# Reading an antibody interface on an SDR family oxidoreductase

How do you grip a surface that mixes acidic and basic side chains, hydrophobic patches and exposed backbone? Every polar group we cover gives up water and needs something in return. That is the problem posed by our site, which spans helices, strands and loops of an SDR family NAD(P)-dependent oxidoreductase from Rhodospirillales. The sequence may represent just one domain.

Our target: MKDFAGKTVIVTGAASGFGKATATRFHEKGASVVLVDKDAETLKSVAEQFADNALAITCDVSDPEAVEQMFSRAIGHCHRAFRAA

Our starting antibody Fv: VH: QVQLQESGPGLVKPSETLSLTCTVSGGSISSGYAWWGWIRQPPGKGLEWIGSINHGGNTNYNPSLKSRVTISVDTSKNQFSLKMNSMTAADTAVYYCARALVEIIGDDIIIFYGALEYWGQGTLVTVSS VL: QSALTQPPSVSGAPGQRVAISCTGSSANIGGGNGVHWYQQLPRTAPKLLIYGGSNRPSGVPDRFSGSQSGTSASLVITGLQPEDEADYFCQSRDYSINGGVFGTGTKVTVL

The predicted pose of the binder on its target:
Amino acid sequence: MKDFAGKTVIVTGAASGFGKATATRFHEKGASVVLVDKDAETLKSVAEQFADNALAITCDVSDPEAVEQMFSRAIGHCHRAFRAA
Amino acid sequence: QVQLQESGPGLVKPSETLSLTCTVSGGSISSGYAWWGWIRQPPGKGLEWIGSINHGGNTNYNPSLKSRVTISVDTSKNQFSLKMNSMTAADTAVYYCARALVEIIGDDIIIFYGALEYWGQGTLVTVSS
Amino acid sequence: QSALTQPPSVSGAPGQRVAISCTGSSANIGGGNGVHWYQQLPRTAPKLLIYGGSNRPSGVPDRFSGSQSGTSASLVITGLQPEDEADYFCQSRDYSINGGVFGTGTKVTVL
């Protein structure tokens, strides 16, 4: 049984090897994944490995204003991207 | 505008290997985020996903076909290909190549839906002795 | 391998509303996976109509709409036109196979 079906998981540091592996495991267990990293080029390379149910956001999580904007945008886009309502 | 065109033989003998190529124009496999797929449709029947590949050569295959299928990409020719071994009459179908939808919002959000946005015209492959 | 279940056919007169159901399971539609819809006119390739449950690509008329709830989805065509006579397929991610699964298809007949 997949433990994460219907869930959306936000992975910060997603451009790192650990972040990539974490996102991959959740996605394989049925999650939609939100991939967050300040390294836009490495994030792009990681994000391209997901064929569906993935959203990548370039964001510096050490910046509180950027984090607030990231959560606001991610919630709206996740509702549109992963569930119709 | 991205365009896809399938090419390859329309007739394959039983037990032989099907080899198809999809040529992409109006866009580049190597410069995009997209996944590229193969889909088939037996005459008068529904659609079946075969498998998909990205520019880096990563593949996902339909488990029911995985033992017989290889998908590859040649970014220098802007092409990707399907090989399917051990063909039988049940494999007679129209074969399509397609590109999956990727939505880019601003400069910082990329969304991978898995929907197939662009399709080739399809090529009929008949398996007959 | 599983398929999403659709009625084999629906029909309507020009100007009427038709709805096409797409029924899946917790591994696909019920797992929070947005449903995609394709129109296939006779002897042509499928064309994307709806993606991610309810989004329309540019150029698709707003008389086509999609929705989903639980393990089911619906495509609605309002103001039915003669050119809407086609086969319609739904599609969803199915995480048990790490790939997409299509519906069985619905033929829409315009009376």
């Amino acid at each position: 049984m997949k433990d994460f079906a219907g869930k959306t998981v936000i992975v910060t540091g997603a451009a790192s090897g650990f972040g990539k592996a974490t996102a991959t495991r959740f996605h394989e267990k049925g999650a939609s994944v939100v991939l967050v990293d300040k390294d836009a080029e490495t994030l792009k390379s990681v994000a391209e490995q997901f064929a569906d149910n993935a959203l990548a956001i370039t964001c510096d999580v050490s910046d509180p204003e950027a984090v607030e904007q990231m959560f606001s945008r991610a919630i709206g886009h996740c509702h549109r991207a992963f569930r119709a309502a | 505008q991205v365009q896809l065109q399938e090419s390859g033989p329309g007739l394959v003998k039983p037990s032989e290997t099907l080899s198809l190529t999809c040529t992409v124009s109006g866009g580049s496999i190597s410069s995009g985020y997209a996944w590229w797929g193969w889909i088939r449709q037996p005459p008068g029947k529904g659609l079946e996903w075969i498998g998909s590949i990205n520019h880096g050569g990563n593949t996902n295959y339909n488990p029911s076909l995985k033992s017989r299928v290889t998908i590859s990409v040649d970014t220098s020719k802007n092409q990707f290909s399907l090989k399917m071994n051990s063909m039988t009459a049940a494999d007679t179908a129209v074969y399509y190549c397609a590109r999956a939808l990727v939505e880019i919002i601003g400069d910082d959000i990329i969304i991978f839906y898995g929907a197939l946005e662009y399709w080739g015209q399809g090529t009929l492959v008949t398996v007959s002795s | 391998q599983s398929a999403l279940t659709q009625p084999p056919s629906v029909s309507g007169a020009p100007g009427q509303r038709v709805a096409i159901s797409c029924t899946g399971s917790s591994a696909n539609i019920g797992g929070g996976n947005g449903v995609h819809w394709y129109q296939q006119l006779p002897r042509t390739a499928p064309k994307l109509l709806i993606y991610g449950g309810s989004n329309r690509p540019s150029g698709v008329p707003d008389r086509f709409s999609g929705s989903q709830s639980g393990t089911s989805a619906s495509l609605v065509i309002t103001g039915l036109q003669p050119e809407d006579e086609a086969d319609y397929f739904c599609q969803s991610r199915d995480y048990s196979i790490n790939g997409g699964v299509f519906g069985t298809g619905t033929k829409v007949t315009v009376l």

Numbering runs sequentially along each chain. I label antibody residues heavy-chain or light-chain, and compare each mutant with the best design so far, the reference. Every binding verdict is computed from predicted structures, so neither structures nor outcomes are measured.

## 1. Light-chain S54->I

We begin in CDR-L2, where light-chain S54 has no steady contact with the target. Versus the reference, the S54->I mutant is predicted to be an equally good binder.

The isoleucine rests against target R83, and light-chain R93 gains a hydrogen bond to target H27. Perhaps leaning on a flexible arginine buries too little to matter. We keep the starting design.

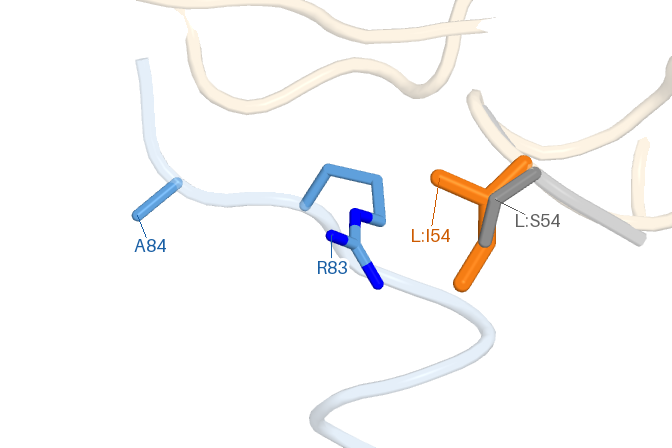
Light-chain S54->I with target R83 and A84; in close-ups, the old side chain is gray, the new one orange and the target blue. Only one of the repeated predictions is pictured each time, with dashes for its possible hydrogen bonds; the description keeps to bonds found in a majority of the models.

## 2. Light-chain G34->S

Light-chain G34, in CDR-L1, also lacks a steady partner. The binder carrying G34->S matches the reference in predicted binding.

Serine hydrogen-bonds to the backbone of target A81, but that bond may only replace one made with water. The reference stands.

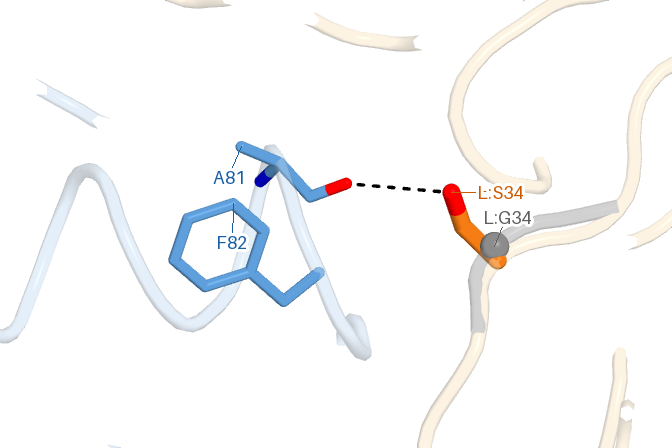
Light-chain G34->S with target A81 and F82.

## 3. Heavy-chain F112->N

Now to CDR-H3. Heavy-chain F112 lies against target A47, E48, D52 and A54, while its backbone pairs with N53 and A54. Following F112->N, predicted affinity increases.

Asparagine preserves the backbone pairing and the contact with target D52, and adds hydrogen bonds to the backbone of A47 and F50. I infer that this niche prefers a group that can satisfy its carbonyls, which a phenyl ring cannot. This mutant becomes the reference.

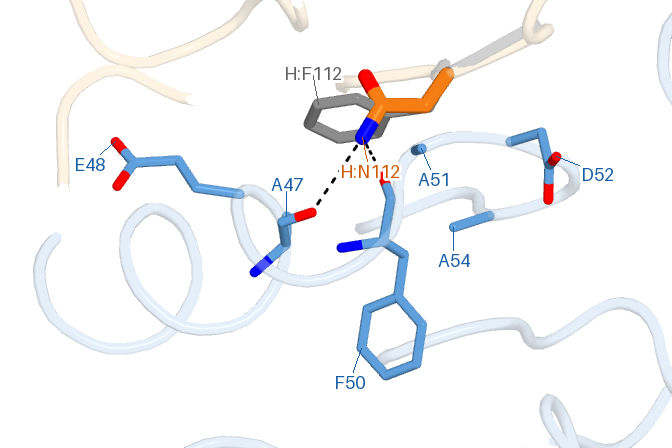
Heavy-chain F112->N with target A47, E48, F50, A51, D52 and A54.

## 4. Heavy-chain D108->G

In the same loop, heavy-chain D108 forms a salt bridge with target R73 and pairs its backbone with T58. We substitute glycine, and predicted affinity falls sharply.

The backbone pairing survives, and heavy-chain I109 gains contact with target H77, but the salt bridge is gone. That loss is the likely cause, although glycine may also loosen the loop. We keep the aspartate.

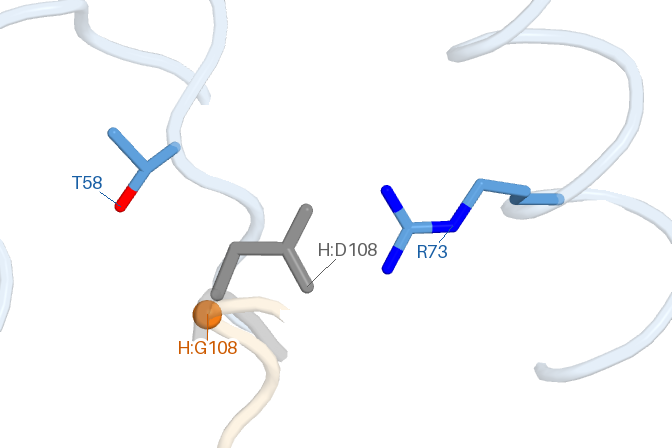
Heavy-chain D108->G with target T58 and R73.

## 5. Light-chain G34->S and G53->A

Light-chain G34 in CDR-L1 and G53 in CDR-L2 both just graze target R83. Our prediction for G34->S with G53->A is that the antibody binds no differently.

Serine again reaches the backbone of target A81, and alanine sits against R83, while light-chain R93 loses a hydrogen bond to the backbone of target G30. These small changes may cancel, or simply count for little. Neither substitution is kept.

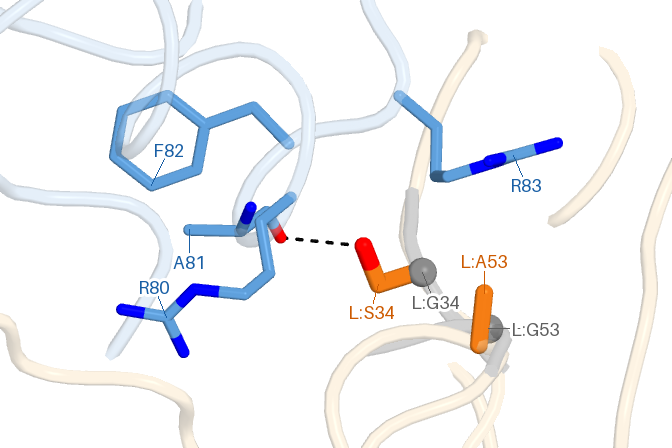
Light-chain G34->S and G53->A with target R80, A81, F82 and R83.

## 6. Light-chain Y51->R

Light-chain Y51 is a framework residue with no steady target contact. Versus the reference, the Y51->R mutant is predicted to be a far weaker binder.

The complex cannot be modelled reliably, so contacts give us no explanation. A new positive charge near target R80 might be repelled, or the tyrosine might support the neighboring loops. The tyrosine stays.

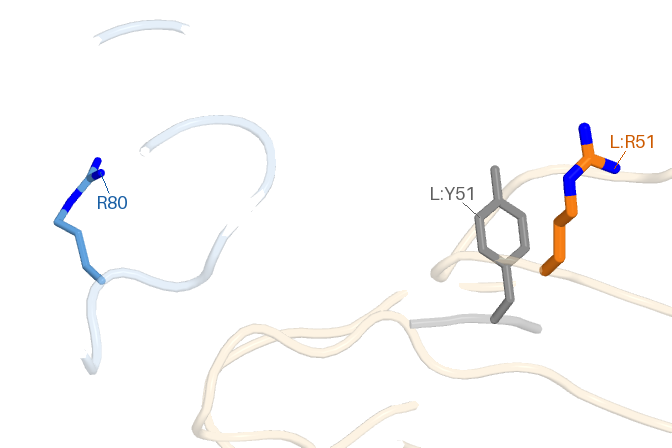
Light-chain Y51->R with target R80.

## 7. Heavy-chain Y33->L and N112->K

Heavy-chain Y33, in CDR-H1, leans on target K44. Heavy-chain N112 bonds to the backbone of target A47 and F50 and touches D52. Carrying both Y33->L and N112->K, the binder is predicted to outperform the reference.

Leucine still meets target K44. Lysine keeps the asparagine's hydrogen bonds and adds packing against A54. Elsewhere, heavy-chain W35 bonds to the backbone of target F50, and light-chain N33 pairs its backbone with target F82.

A flexible donor with a positive charge plausibly suits this acidic neighborhood, but the substitutions arrive together, so we cannot credit either alone. Both enter the reference.

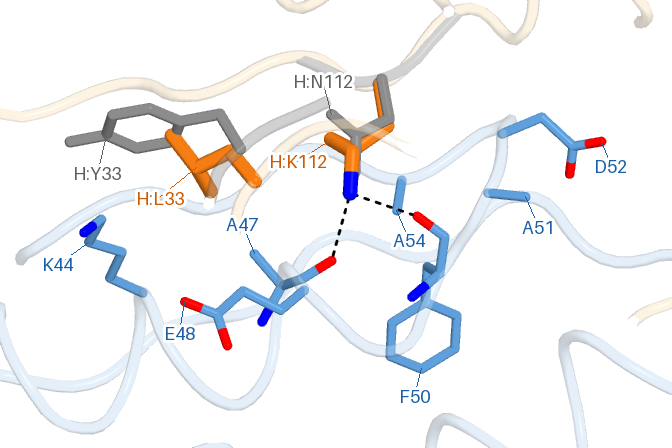
Heavy-chain Y33->L and N112->K with target K44, A47, E48, F50, A51, D52 and A54.

## 8. Heavy-chain W35->Y

Heavy-chain W35, in CDR-H1, covers target Q49, F50 and A51 and hydrogen-bonds to the backbone of E48 and F50. Following W35->Y, predicted affinity is maintained.

Tyrosine covers the same residues and bonds to the backbone of Q49 instead. Heavy-chain I109 loses touch with target L55, and light-chain R93 with target G30, at no evident cost. Either aromatic donor seems adequate, and we retain tryptophan.

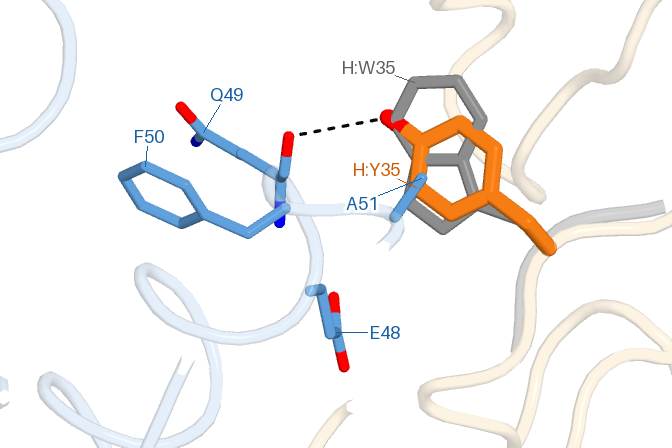
Heavy-chain W35->Y with target E48, Q49, F50 and A51.

## 9. Light-chain N33->Y

In CDR-L1, light-chain N33 hydrogen-bonds to target N53 and pairs its backbone with F82. We modify the binder through N33->Y, and its predicted affinity rises.

Tyrosine gives up those bonds, but lies against target G30 and N53 and hydrogen-bonds to the G30 backbone. Light-chain R93, meanwhile, loses its hold on that glycine. Because glycine leaves the backbone accessible, a broad ring with a polar tip probably covers this spot well. We carry N33->Y forward.

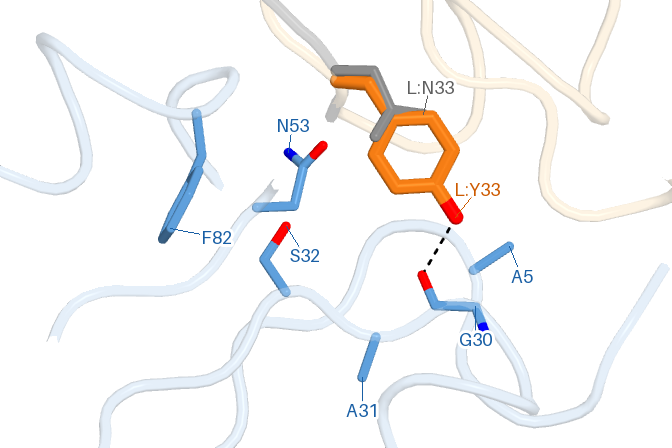
Light-chain N33->Y with target A5, G30, A31, S32, N53 and F82.

## 10. Heavy-chain K112->R

Heavy-chain K112 bonds to the backbone of target A47 and F50 and nestles against D52 and A54. The computed verdict on K112->R is that the antibody binds worse.

Arginine keeps the backbone pairing and the A47 bond, but loses the F50 bond and shifts its packing to E48. Heavy-chain L33, W35 and H55 also lose contacts. So charge alone is not enough: the niche seems to favor a compact donor group, as in asparagine or lysine, over the broad guanidinium. Lysine stays.

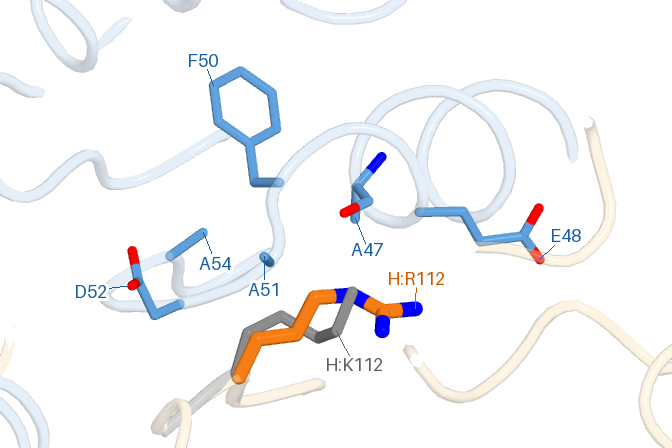
Heavy-chain K112->R with target A47, E48, F50, A51, D52 and A54.

## 11. Heavy-chain L33->N

We return to heavy-chain L33, resting on target K44. Versus the reference, the L33->N mutant is expected to bind about equally well.

Asparagine settles against target E48 instead. Since a polar residue does as well as a hydrophobic one, this position appears permissive. We keep leucine.

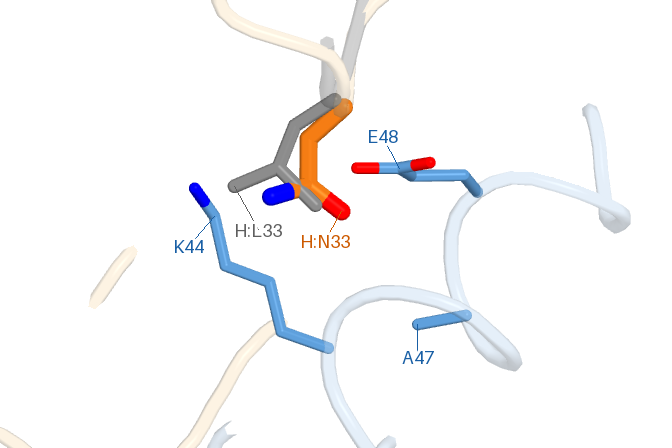
Heavy-chain L33->N with target K44, A47 and E48.

## 12. Heavy-chain I110->T and light-chain R93->S

Heavy-chain I110, in CDR-H3, touches target K44 and pairs its backbone with A56. Light-chain R93, in CDR-L3, forms a salt bridge with target D52, bonds to the backbone of H27 and A31, and lies against H27, D52 and N53. With I110->T and R93->S, the binder is predicted to underperform the reference by a wide margin.

No trustworthy pose emerges. Serine lacks arginine's reach and charge, and threonine is less hydrophobic than isoleucine, but this mutant cannot apportion the blame. We take neither substitution.

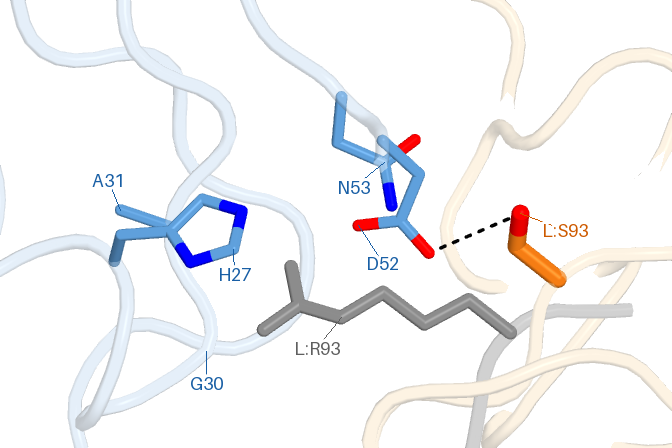
Light-chain R93->S with target H27, G30, A31, D52 and N53.

## 13. Light-chain R93->I

Now light-chain R93 alone, with its links to target H27, A31, D52 and N53, becomes isoleucine. Predicted affinity decreases steeply.

Again the pose is uncertain. Isoleucine supplies neither a charge nor side-chain hydrogen bonds, which suggests that arginine's polar network is an anchor. Its loss could also account for the previous mutant, leaving the effect of heavy-chain I110->T unknown. Arginine stays.

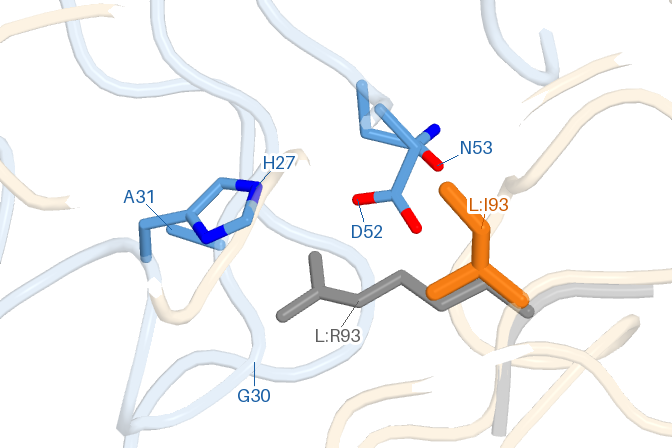
Light-chain R93->I, laid onto the reference pose, with target H27, G30, A31, D52 and N53.

## 14. Heavy-chain E103->K

Heavy-chain E103, in CDR-H3, forms a salt bridge with target R80. We reverse the charge through E103->K, and predicted affinity holds steady.

Lysine finds no stable partner, and both heavy-chain Y113 and light-chain N55 lose hydrogen bonds to R80. The contacts do not explain this tolerance; perhaps water readily replaces them. The reference is unchanged.

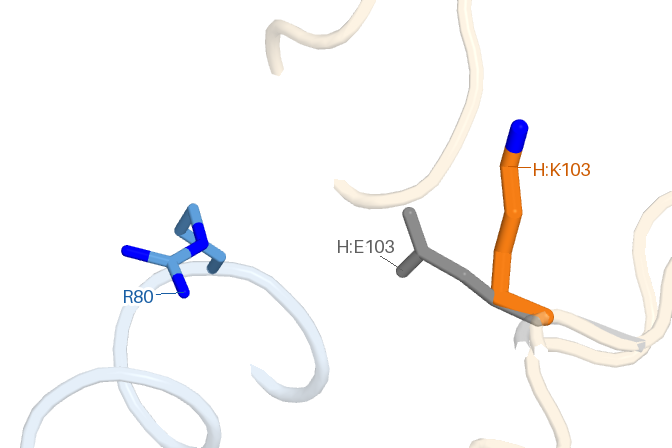
Heavy-chain E103->K with target R80.

## 15. Heavy-chain N54->T and light-chain G34->S

Heavy-chain N54, in CDR-H2, bonds to the backbone of target E48, while light-chain G34 brushes target N53, A81 and R83. Together, N54->T and G34->S are computed to make no real difference to binding.

Threonine only skims E48, and serine once more bonds to the A81 backbone. Heavy-chain H55 loses its packing against target E48, as does light-chain Y33 against target G30. Gains and losses may balance, or all be minor. We adopt neither substitution.

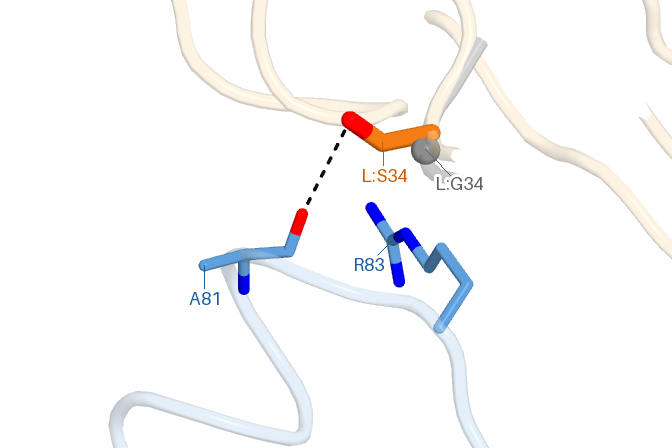
Light-chain G34->S with target A81 and R83.

## What this target wants

Our best design is the mutant from section 9, which differs from the start by heavy-chain Y33->L and F112->K and light-chain N33->Y. It is predicted to bind far better than the starting antibody, with a confidently modelled interface.

Its sequence: VH: QVQLQESGPGLVKPSETLSLTCTVSGGSISSGLAWWGWIRQPPGKGLEWIGSINHGGNTNYNPSLKSRVTISVDTSKNQFSLKMNSMTAADTAVYYCARALVEIIGDDIIIKYGALEYWGQGTLVTVSS VL: QSALTQPPSVSGAPGQRVAISCTGSSANIGGGYGVHWYQQLPRTAPKLLIYGGSNRPSGVPDRFSGSQSGTSASLVITGLQPEDEADYFCQSRDYSINGGVFGTGTKVTVL

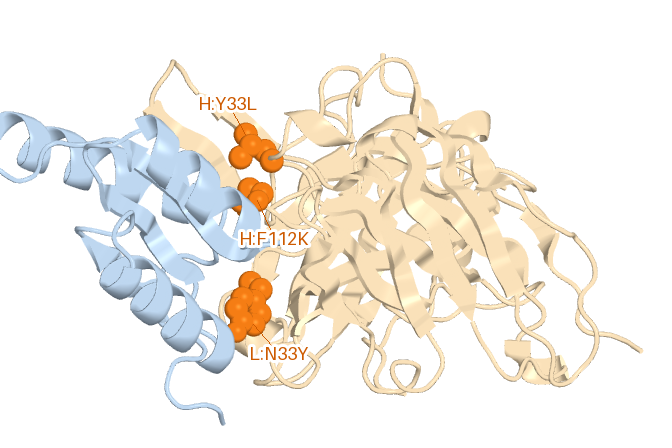
The whole final complex, with the target pale blue, the binder pale orange and the side chains that differ from the start as orange spheres.

The predictions favor a CDR-H3 that pairs its backbone with target N53, A54, A56 and T58. Heavy-chain I109 and I111 add hydrophobic cover around target L55 and H77, although we have not varied them. The apparent anchors are heavy-chain D108, an acid facing target R73, and light-chain R93, a long basic donor serving target D52 and the nearby backbone.

They also favor lysine or asparagine at heavy-chain 112, reaching the backbone of target A47 and F50, and tyrosine at light-chain 33, over target G30. Heavy-chain 35 accepts tryptophan or tyrosine, and heavy-chain 33 and 103 look tolerant. Extra contacts around target A81 and R83 bring no predicted gain.

Finally, the predictions argue against stripping the charge from either anchor, against phenylalanine or arginine at heavy-chain 112, and against arginine at light-chain 51.